# Fitting a helical minibinder to a nickel transport protein

The surface this binder covers, on a nickel transport protein from Rhodobacterales, is a set of beta strands flanked by loops and a short, charged helix. It offers aromatic rings, polar side chains and exposed backbone.

Target sequence: MKRLIALLTAAVVSSTAAVAHQLNVFAYVEDGTVVVESRFSNGNLPQLGEVSVLDAGGEALMLLPLQEDGTVRFPLDPVHADTGLLIEVRTGEGHDNYWILTPDDIARGSGS

The 73-residue minibinder meets it mainly through two helices.

Starting binder: GLSPEELRAAAAQLPGILPEQLGQLRVFFRIHFSRRHPGASEAAFERAYAKRARRFARGLTELHDRVLRKAAQ

Co-folded model of the target and the binder:
Amino acid sequence: MKRLIALLTAAVVSSTAAVAHQLNVFAYVEDGTVVVESRFSNGNLPQLGEVSVLDAGGEALMLLPLQEDGTVRFPLDPVHADTGLLIEVRTGEGHDNYWILTPDDIARGSGS
Amino acid sequence: GLSPEELRAAAAQLPGILPEQLGQLRVFFRIHFSRRHPGASEAAFERAYAKRARRFARGLTELHDRVLRKAAQ
Repeated sequence: MKRLIALLTAAVVSSTAAVAHQLNVFAYVEDGTVVVESRFSNGNLPQLGEVSVLDAGGEALMLLPLQEDGTVRFPLDPVHADTGLLIEVRTGEGHDNYWILTPDDIARGSGS
Repeated sequence: GLSPEELRAAAAQLPGILPEQLGQLRVFFRIHFSRRHPGASEAAFERAYAKRARRFARGLTELHDRVLRKAAQ
């Protein structure tokens, strides 16, 4: 029931604090590797956090700790190329966000 | 699978999702653009970002349309 909605529904993240620093999240593919980048709106890097990678059905594929530079890298499994991935980053204290890695974005990064 | 109402509800979320995703794209695109094009003008950045943003928006829309087509089967 929730598989295809999971990408769209999980992307509806309510912002609860107007004065808190927002966590910004982005991901792209480079040479078959997914690179996740995160940064607070004030320019600082999150020092600790977790990255959850979900498939189009909302199934958790992996849980990875953020590195000290605010990034995570993991190999792209080609089975997800046509459906995309949801990348969630949680740093605690309500500073969470997500990025939708679309099939087009995957194709852009796989063309090397 | 998802009912037609569930799919329409998910599709209705796209207008809110896209601006938020584009805001994040802008932050990281600027970082990457500044590294590739040191000294480029703000106008050059804005033109490059607009092109990248349109591509992302199209890609997200295509993903959404694919979800809708699968649900109609």

All structures here, and all verdicts on whether a swap helps, hurts or preserves binding, are computed rather than measured. Each mutant is built on the current lead and compared with it.

1. What does G16R/H32R do in helix 1? Predicted binding is improved, and this mutant becomes the current lead. R32 keeps histidine's contact with target Y28 and turns a hydrogen bond to target E37 into a salt bridge. R16 only grazes the target, so the charge pair is the likelier cause, though neither swap is tested alone.

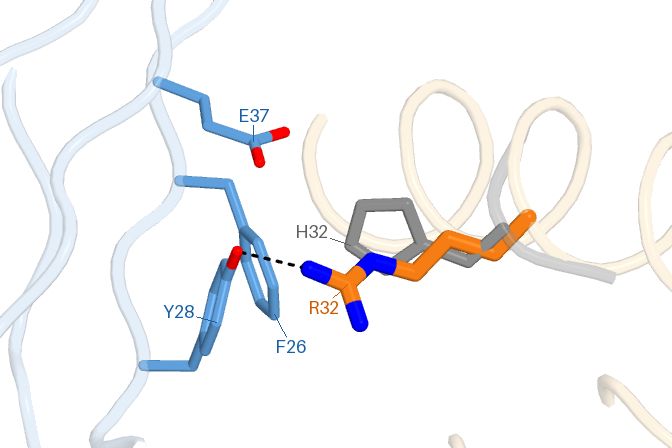
H32R beside target F26, Y28 and E37, with the old side chain gray, the new one orange and target residues blue. Dashes in these pictures mark polar contacts in a single prediction; the text counts only contacts that most of the models share.

2. How does E20N/V67L compare? It ranks about the same, and the lead stays. N20 preserves a hydrogen bond to target Y98 and adds one to N97. The binder shifts, and position 67 in helix 2 trades target L4, I5 and L8 for T83, so gains and losses may cancel.

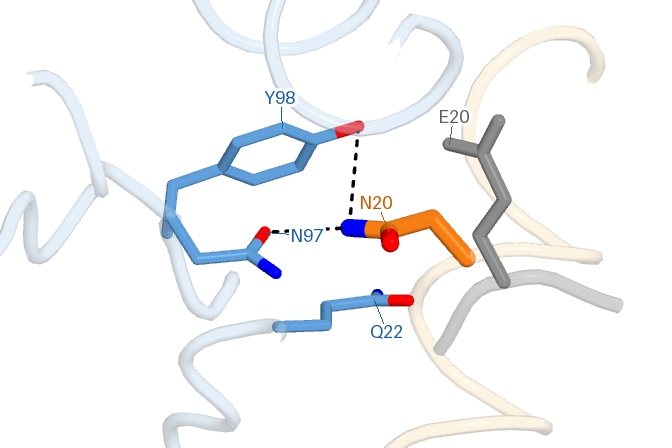
E20N with target Q22, N97 and Y98.

3. What comes of the aromatic swaps Q21Y/L63F? The mutant ranks lower. Q21 in helix 1 hydrogen-bonds to the backbone of target Y98 and I100; tyrosine lies against those residues without the bonds, a plausible cost. In helix 2, position 63 moves from target P103 to I100, and elsewhere binder R32 loses its salt bridge.

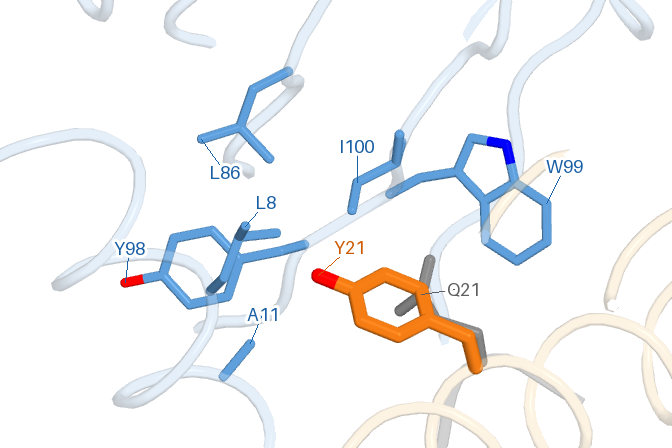
Q21Y among target residues including A11, Y98, W99 and I100.

4. Where does Q21F/F28L/R52W/K70N land? Far lower, with no reliable placement on the target. In the lead, F28 of helix 1 nestles among target N24 to F26 and E37 to R39, a patch leucine may fill poorly. The swaps also remove the binder's Q21 amide and R52's charge, which pairs with target D105, so the blame cannot be assigned.

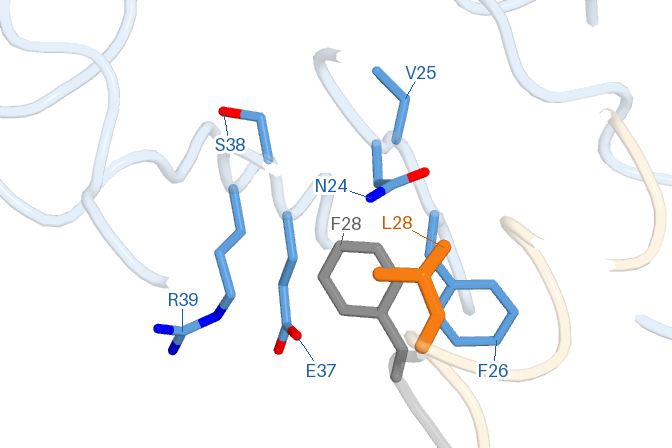
F28L laid onto the lead's pose, with target N24 to F26 and E37 to R39.

5. Does I17N/K70M change anything? Yes, predicted binding is reduced. Position 17 in helix 1 leaves target L8 to hydrogen-bond with Y98, while M70 in helix 2 reaches target M1 and L4. Binder E20's hydrogen bond and R32's salt bridge disappear, which may outweigh these additions.

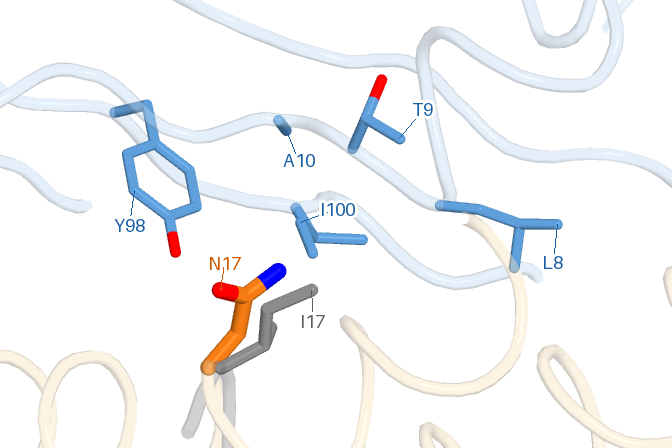
I17N near target L8, Y98 and I100.

6. How is L2K/R32Y judged? It is strongly disfavored by the calculation. Tyrosine at 32 holds neither target Y28 nor E37, while the lysine in the binder's opening loop still touches target I5. Losing the positive charge opposite target E37 seems the larger problem.

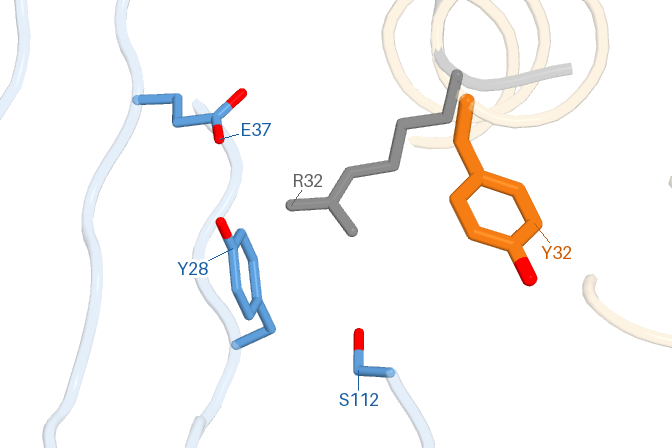
R32Y with target Y28, E37 and S112.

7. What about L2I/F28Y/R32M/F56L? It is predicted to bind worse. The new tyrosine hydrogen-bonds to target backbone, and L56 in helix 2 still rests on target W99. However, I2 loses steady contact, and neutral M32 touches target F26 with no bridge to E37, again suggesting that the charge matters.

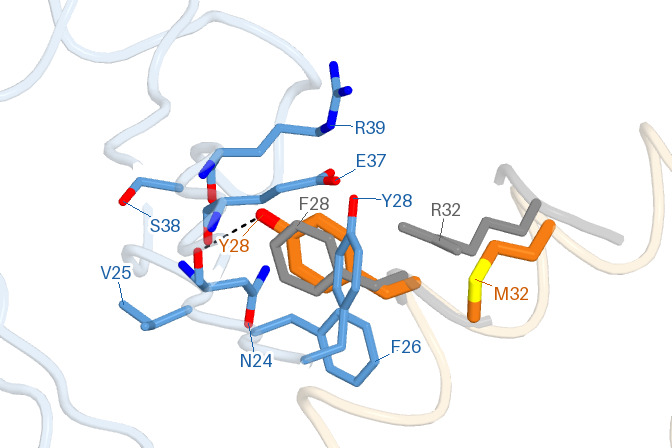
F28Y and R32M with target N24 to F26, Y28 and E37 to R39.

8. What happens with E20D/Q24N/F56R/V67Q? It ranks higher and becomes the current lead, carrying all four swaps forward. R56 lies on target W99 as phenylalanine did, but adds a hydrogen bond to target I100's backbone and a salt bridge to D105. Arginine's long stem and charged tip plausibly suit this mixed patch. The shorter D20 and N24 retain their predecessors' hydrogen bonds, binder N24 adds one to target N24, and Q67 makes little contact. No swap earns the credit alone.

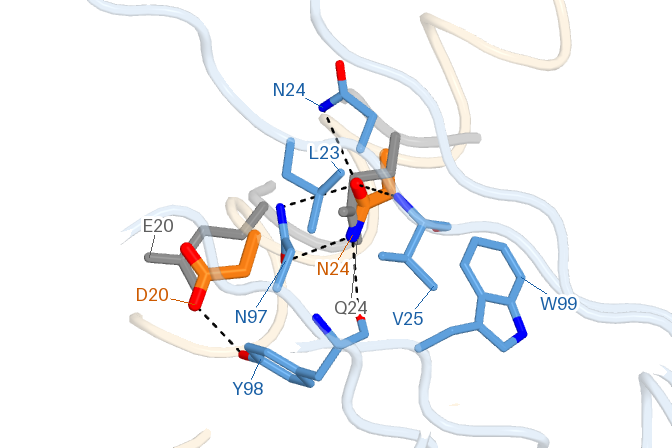
Q24N and E20D with target L23 to V25 and N97 to W99.

9. How does Q21E/I31V/R52F/L60M fare? Predicted binding is sharply reduced, and the modelled complex is too uncertain to read. Glutamate cannot donate hydrogen bonds as binder Q21 can. That is one suspect, but the swaps also alter I31, which rests on target R39, and L60, which covers target I100 and T102.

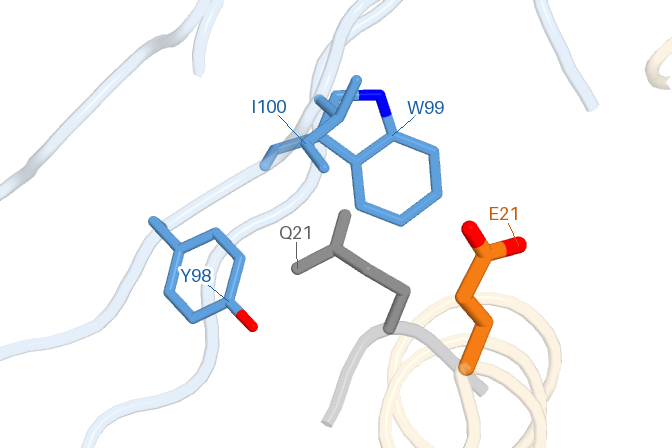
Q21E laid onto the lead's pose, with target Y98, W99 and I100.

10. What is the effect of D20F/Q21I/R52Q/L63T? The mutant ranks far lower. Nonpolar F20 and I21 give up the hydrogen bonds to target Y98 and I100, although I21 still touches that strand. In helix 2, Q52 finds no steady partner and R55 loses its salt bridge to target D104. The missing polar contacts probably contribute.

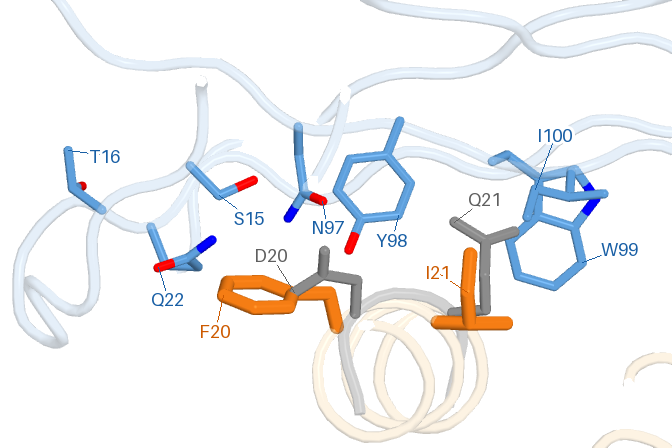
Q21I and D20F near target S15 and Y98 to I100, with the old binder laid onto the new pose.

11. And V27L/R32M/R56F/L60F? It is predicted to bind much worse, and no trustworthy pose emerges. The arginines that pair with target E37 and D105 are both gone, a likely cost, though extra bulk at binder positions 27 and 60 could also interfere.

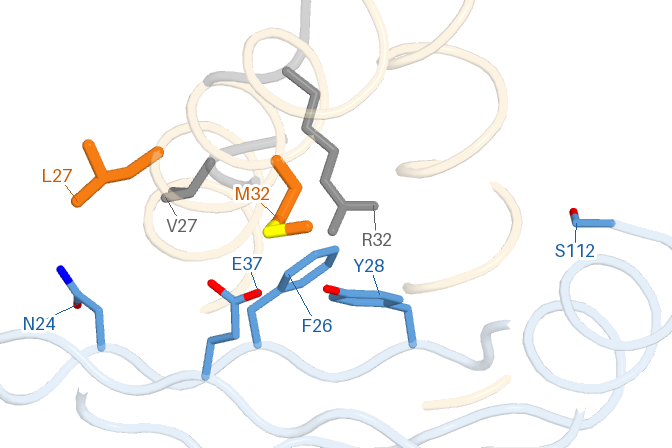
R32M and V27L near target N24, F26, Y28 and E37.

12. Where does Q21L/F28M/F29N/R66Y rank? Far below the lead, without a dependable structure. It replaces the binder's Q21 amide, its F28 ring and R66 in helix 2, which hydrogen-bonds to the backbone of target D82. Any of these losses might matter.

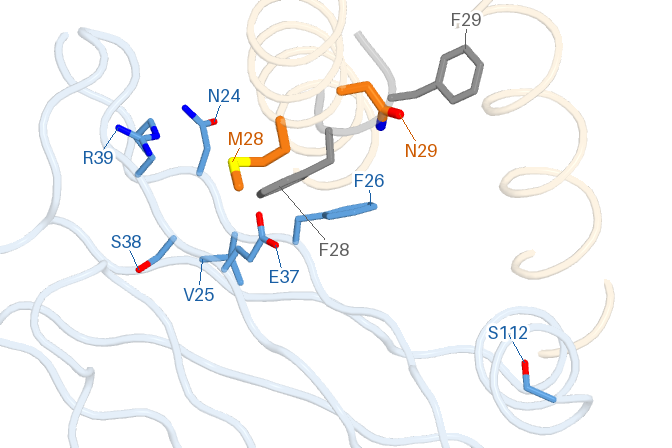
F28M and F29N near target N24 to F26 and E37 to R39.

13. What does the pair Q21L/L63I do? It reduces predicted binding. L21 touches target Y98 without glutamine's backbone bonds, and neighboring D20 lets go of that tyrosine. Since I63 is a conservative swap that still meets target P103, position 21 is the likelier cause.

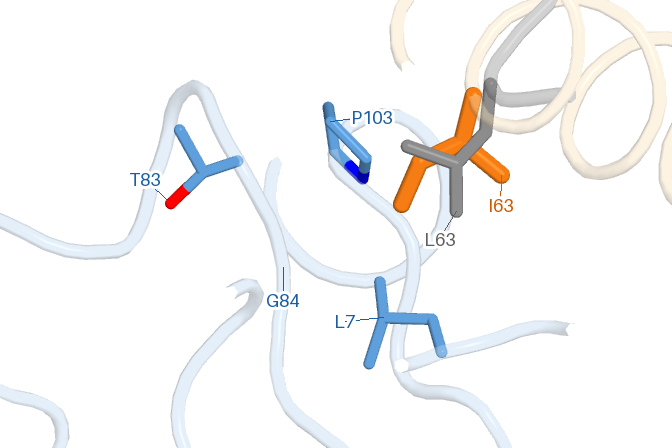
L63I with target L7, T83, G84 and P103, the old binder laid onto the new pose.

14. Does D20N/N24Q make a difference? Predicted binding is essentially unchanged, so the lead stands. N20 hydrogen-bonds to target N97 instead of Y98, and Q24 still bonds to the backbone of target V25 and Y98. Either amide seems to serve at 24, hinting that mutant 8 owes its gain to other swaps.

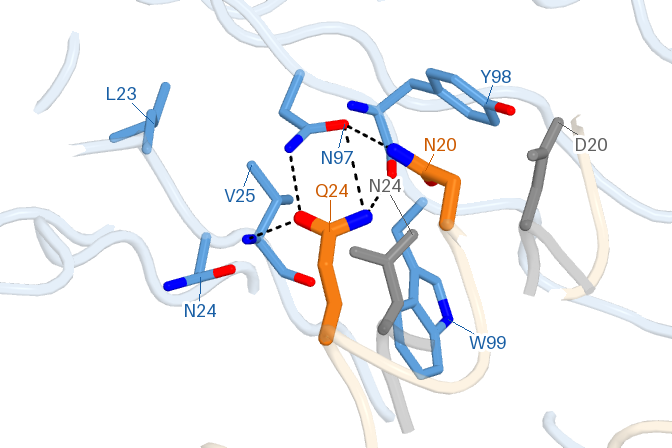
N24Q and D20N with target L23 to V25 and N97 to W99.

15. How does Q21G/L60R turn out? The calculation strongly disfavors it and cannot place it with confidence. Glycine removes the side chain that bonds to the target strand and may loosen helix 1. Arginine, meanwhile, brings a charge to where leucine met target I100 and T102.

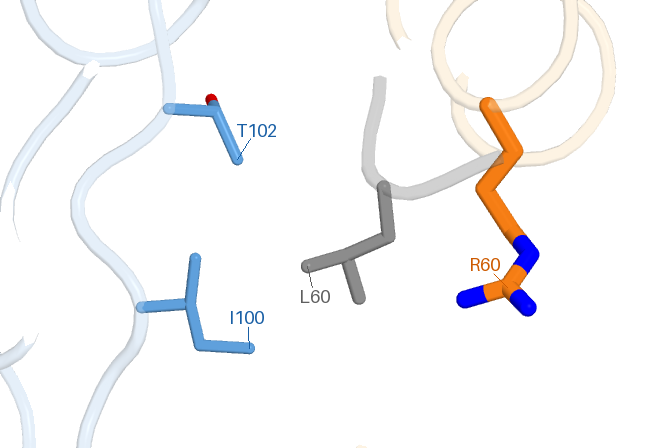
L60R laid onto the lead's pose, with target I100 and T102.

16. What follows from I17Y/L60Y? The mutant ranks about level with the lead and is not kept. Y17 settles against target Y98 and I100, which isoleucine only brushed, and Y60 keeps leucine's partners. The binder shifts and its R66 loses the bond to target D82, perhaps offsetting the added packing.

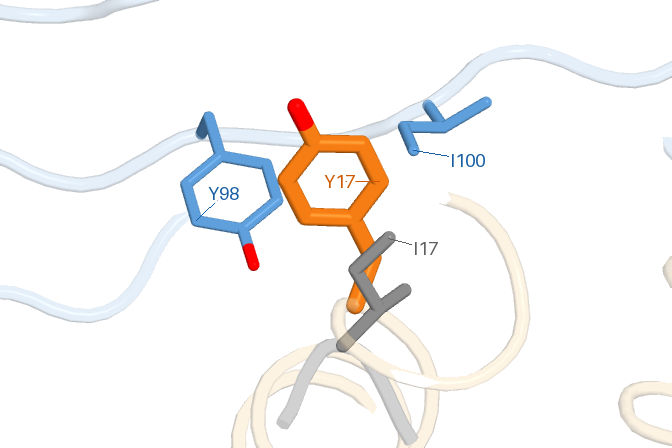
I17Y with target Y98 and I100.

17. How about R16T/F28Y/R52F/L60K? Predicted binding is greatly reduced, leaving no credible pose to explain why. The mutant echoes earlier setbacks, with a hydroxyl on the ring at 28, no arginine at 52 and a charge at 60, but their effects cannot be separated.

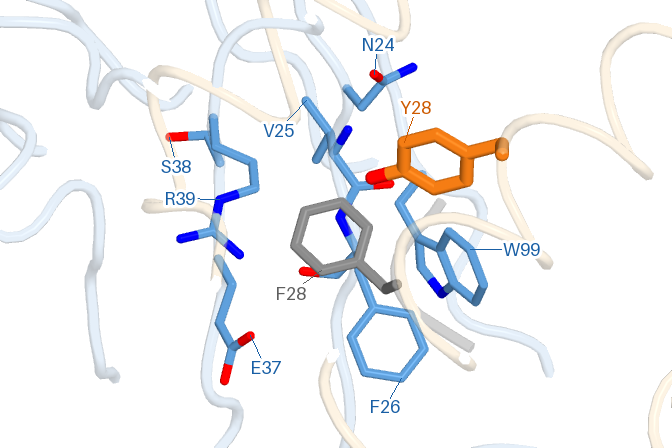
F28Y laid onto the lead's pose, with target N24 to F26, E37 to R39 and W99.

18. What does R52T/Q67V do in helix 2? It ranks lower. T52 removes a positive charge from beside target R108, and V67 regains target I5 and L8. Both look helpful, and although binder R32 slips off target F26, the contacts do not clearly explain the result.

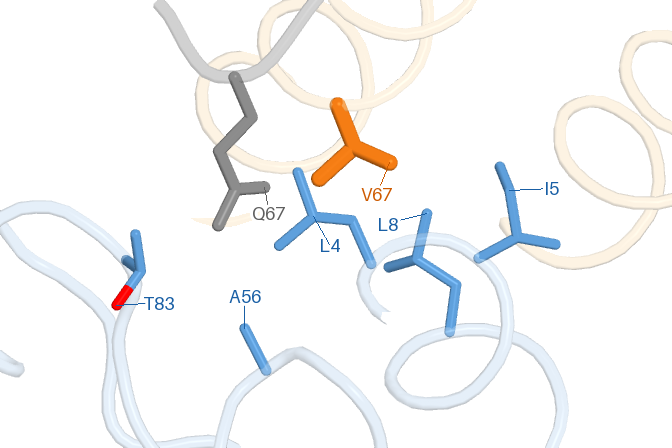
Q67V with target L4, I5, L8, A56 and T83.

19. How does R16F/G23D compare? Predicted binding is about the same, and the lead is retained. F16 merely skims target Y98, as arginine did, and D23 has no steady partner. Both helix 1 positions appear peripheral.

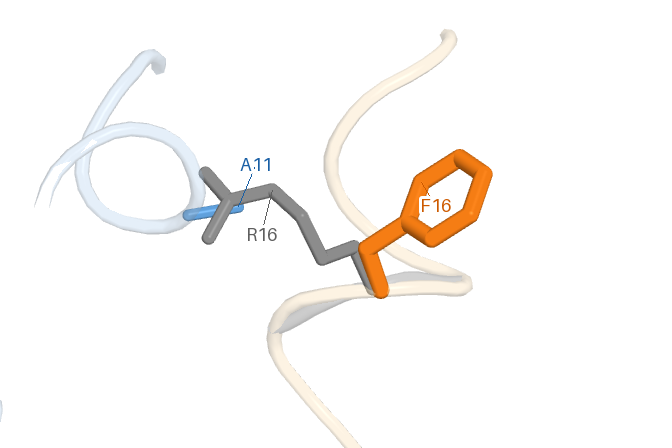
R16F near target A11, with the old binder laid onto the new pose.

The best design overall is mutant 8, which carries G16R/E20D/Q24N/H32R/F56R/V67Q. It is predicted to bind better than the start, and its interface is modelled with confidence.

Final binder: GLSPEELRAAAAQLPRILPDQLGNLRVFFRIRFSRRHPGASEAAFERAYAKRARRRARGLTELHDRQLRKAAQ

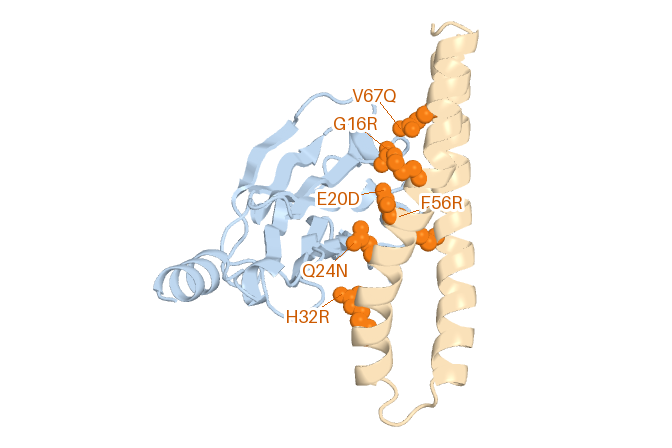
The whole final complex, target pale blue and binder pale orange, with side chains that differ from the start as orange spheres.

Because the swaps always come in groups, what this target wants at each position is an inference. On helix 1, the predictions favor amides that hydrogen-bond to the target's strand backbone: glutamine at 21 for target Y98 and I100, and asparagine or glutamine at 24 for target V25 and Y98. They also favor a polar side chain at 20, phenylalanine at 28 against the strands, and arginine at 32 opposite target E37.

On helix 2, they favor arginine at 56, spanning target W99 and D105, with R55 facing target D104 and leucines at 60 and 63 covering target I100, T102 and P103. Tyrosine also appears tolerated at 60. Avoid a positive charge there, and avoid replacing binder Q21, F28, R32 or R52: every mutant that does so ranks lower, even though R52's role remains unexplained.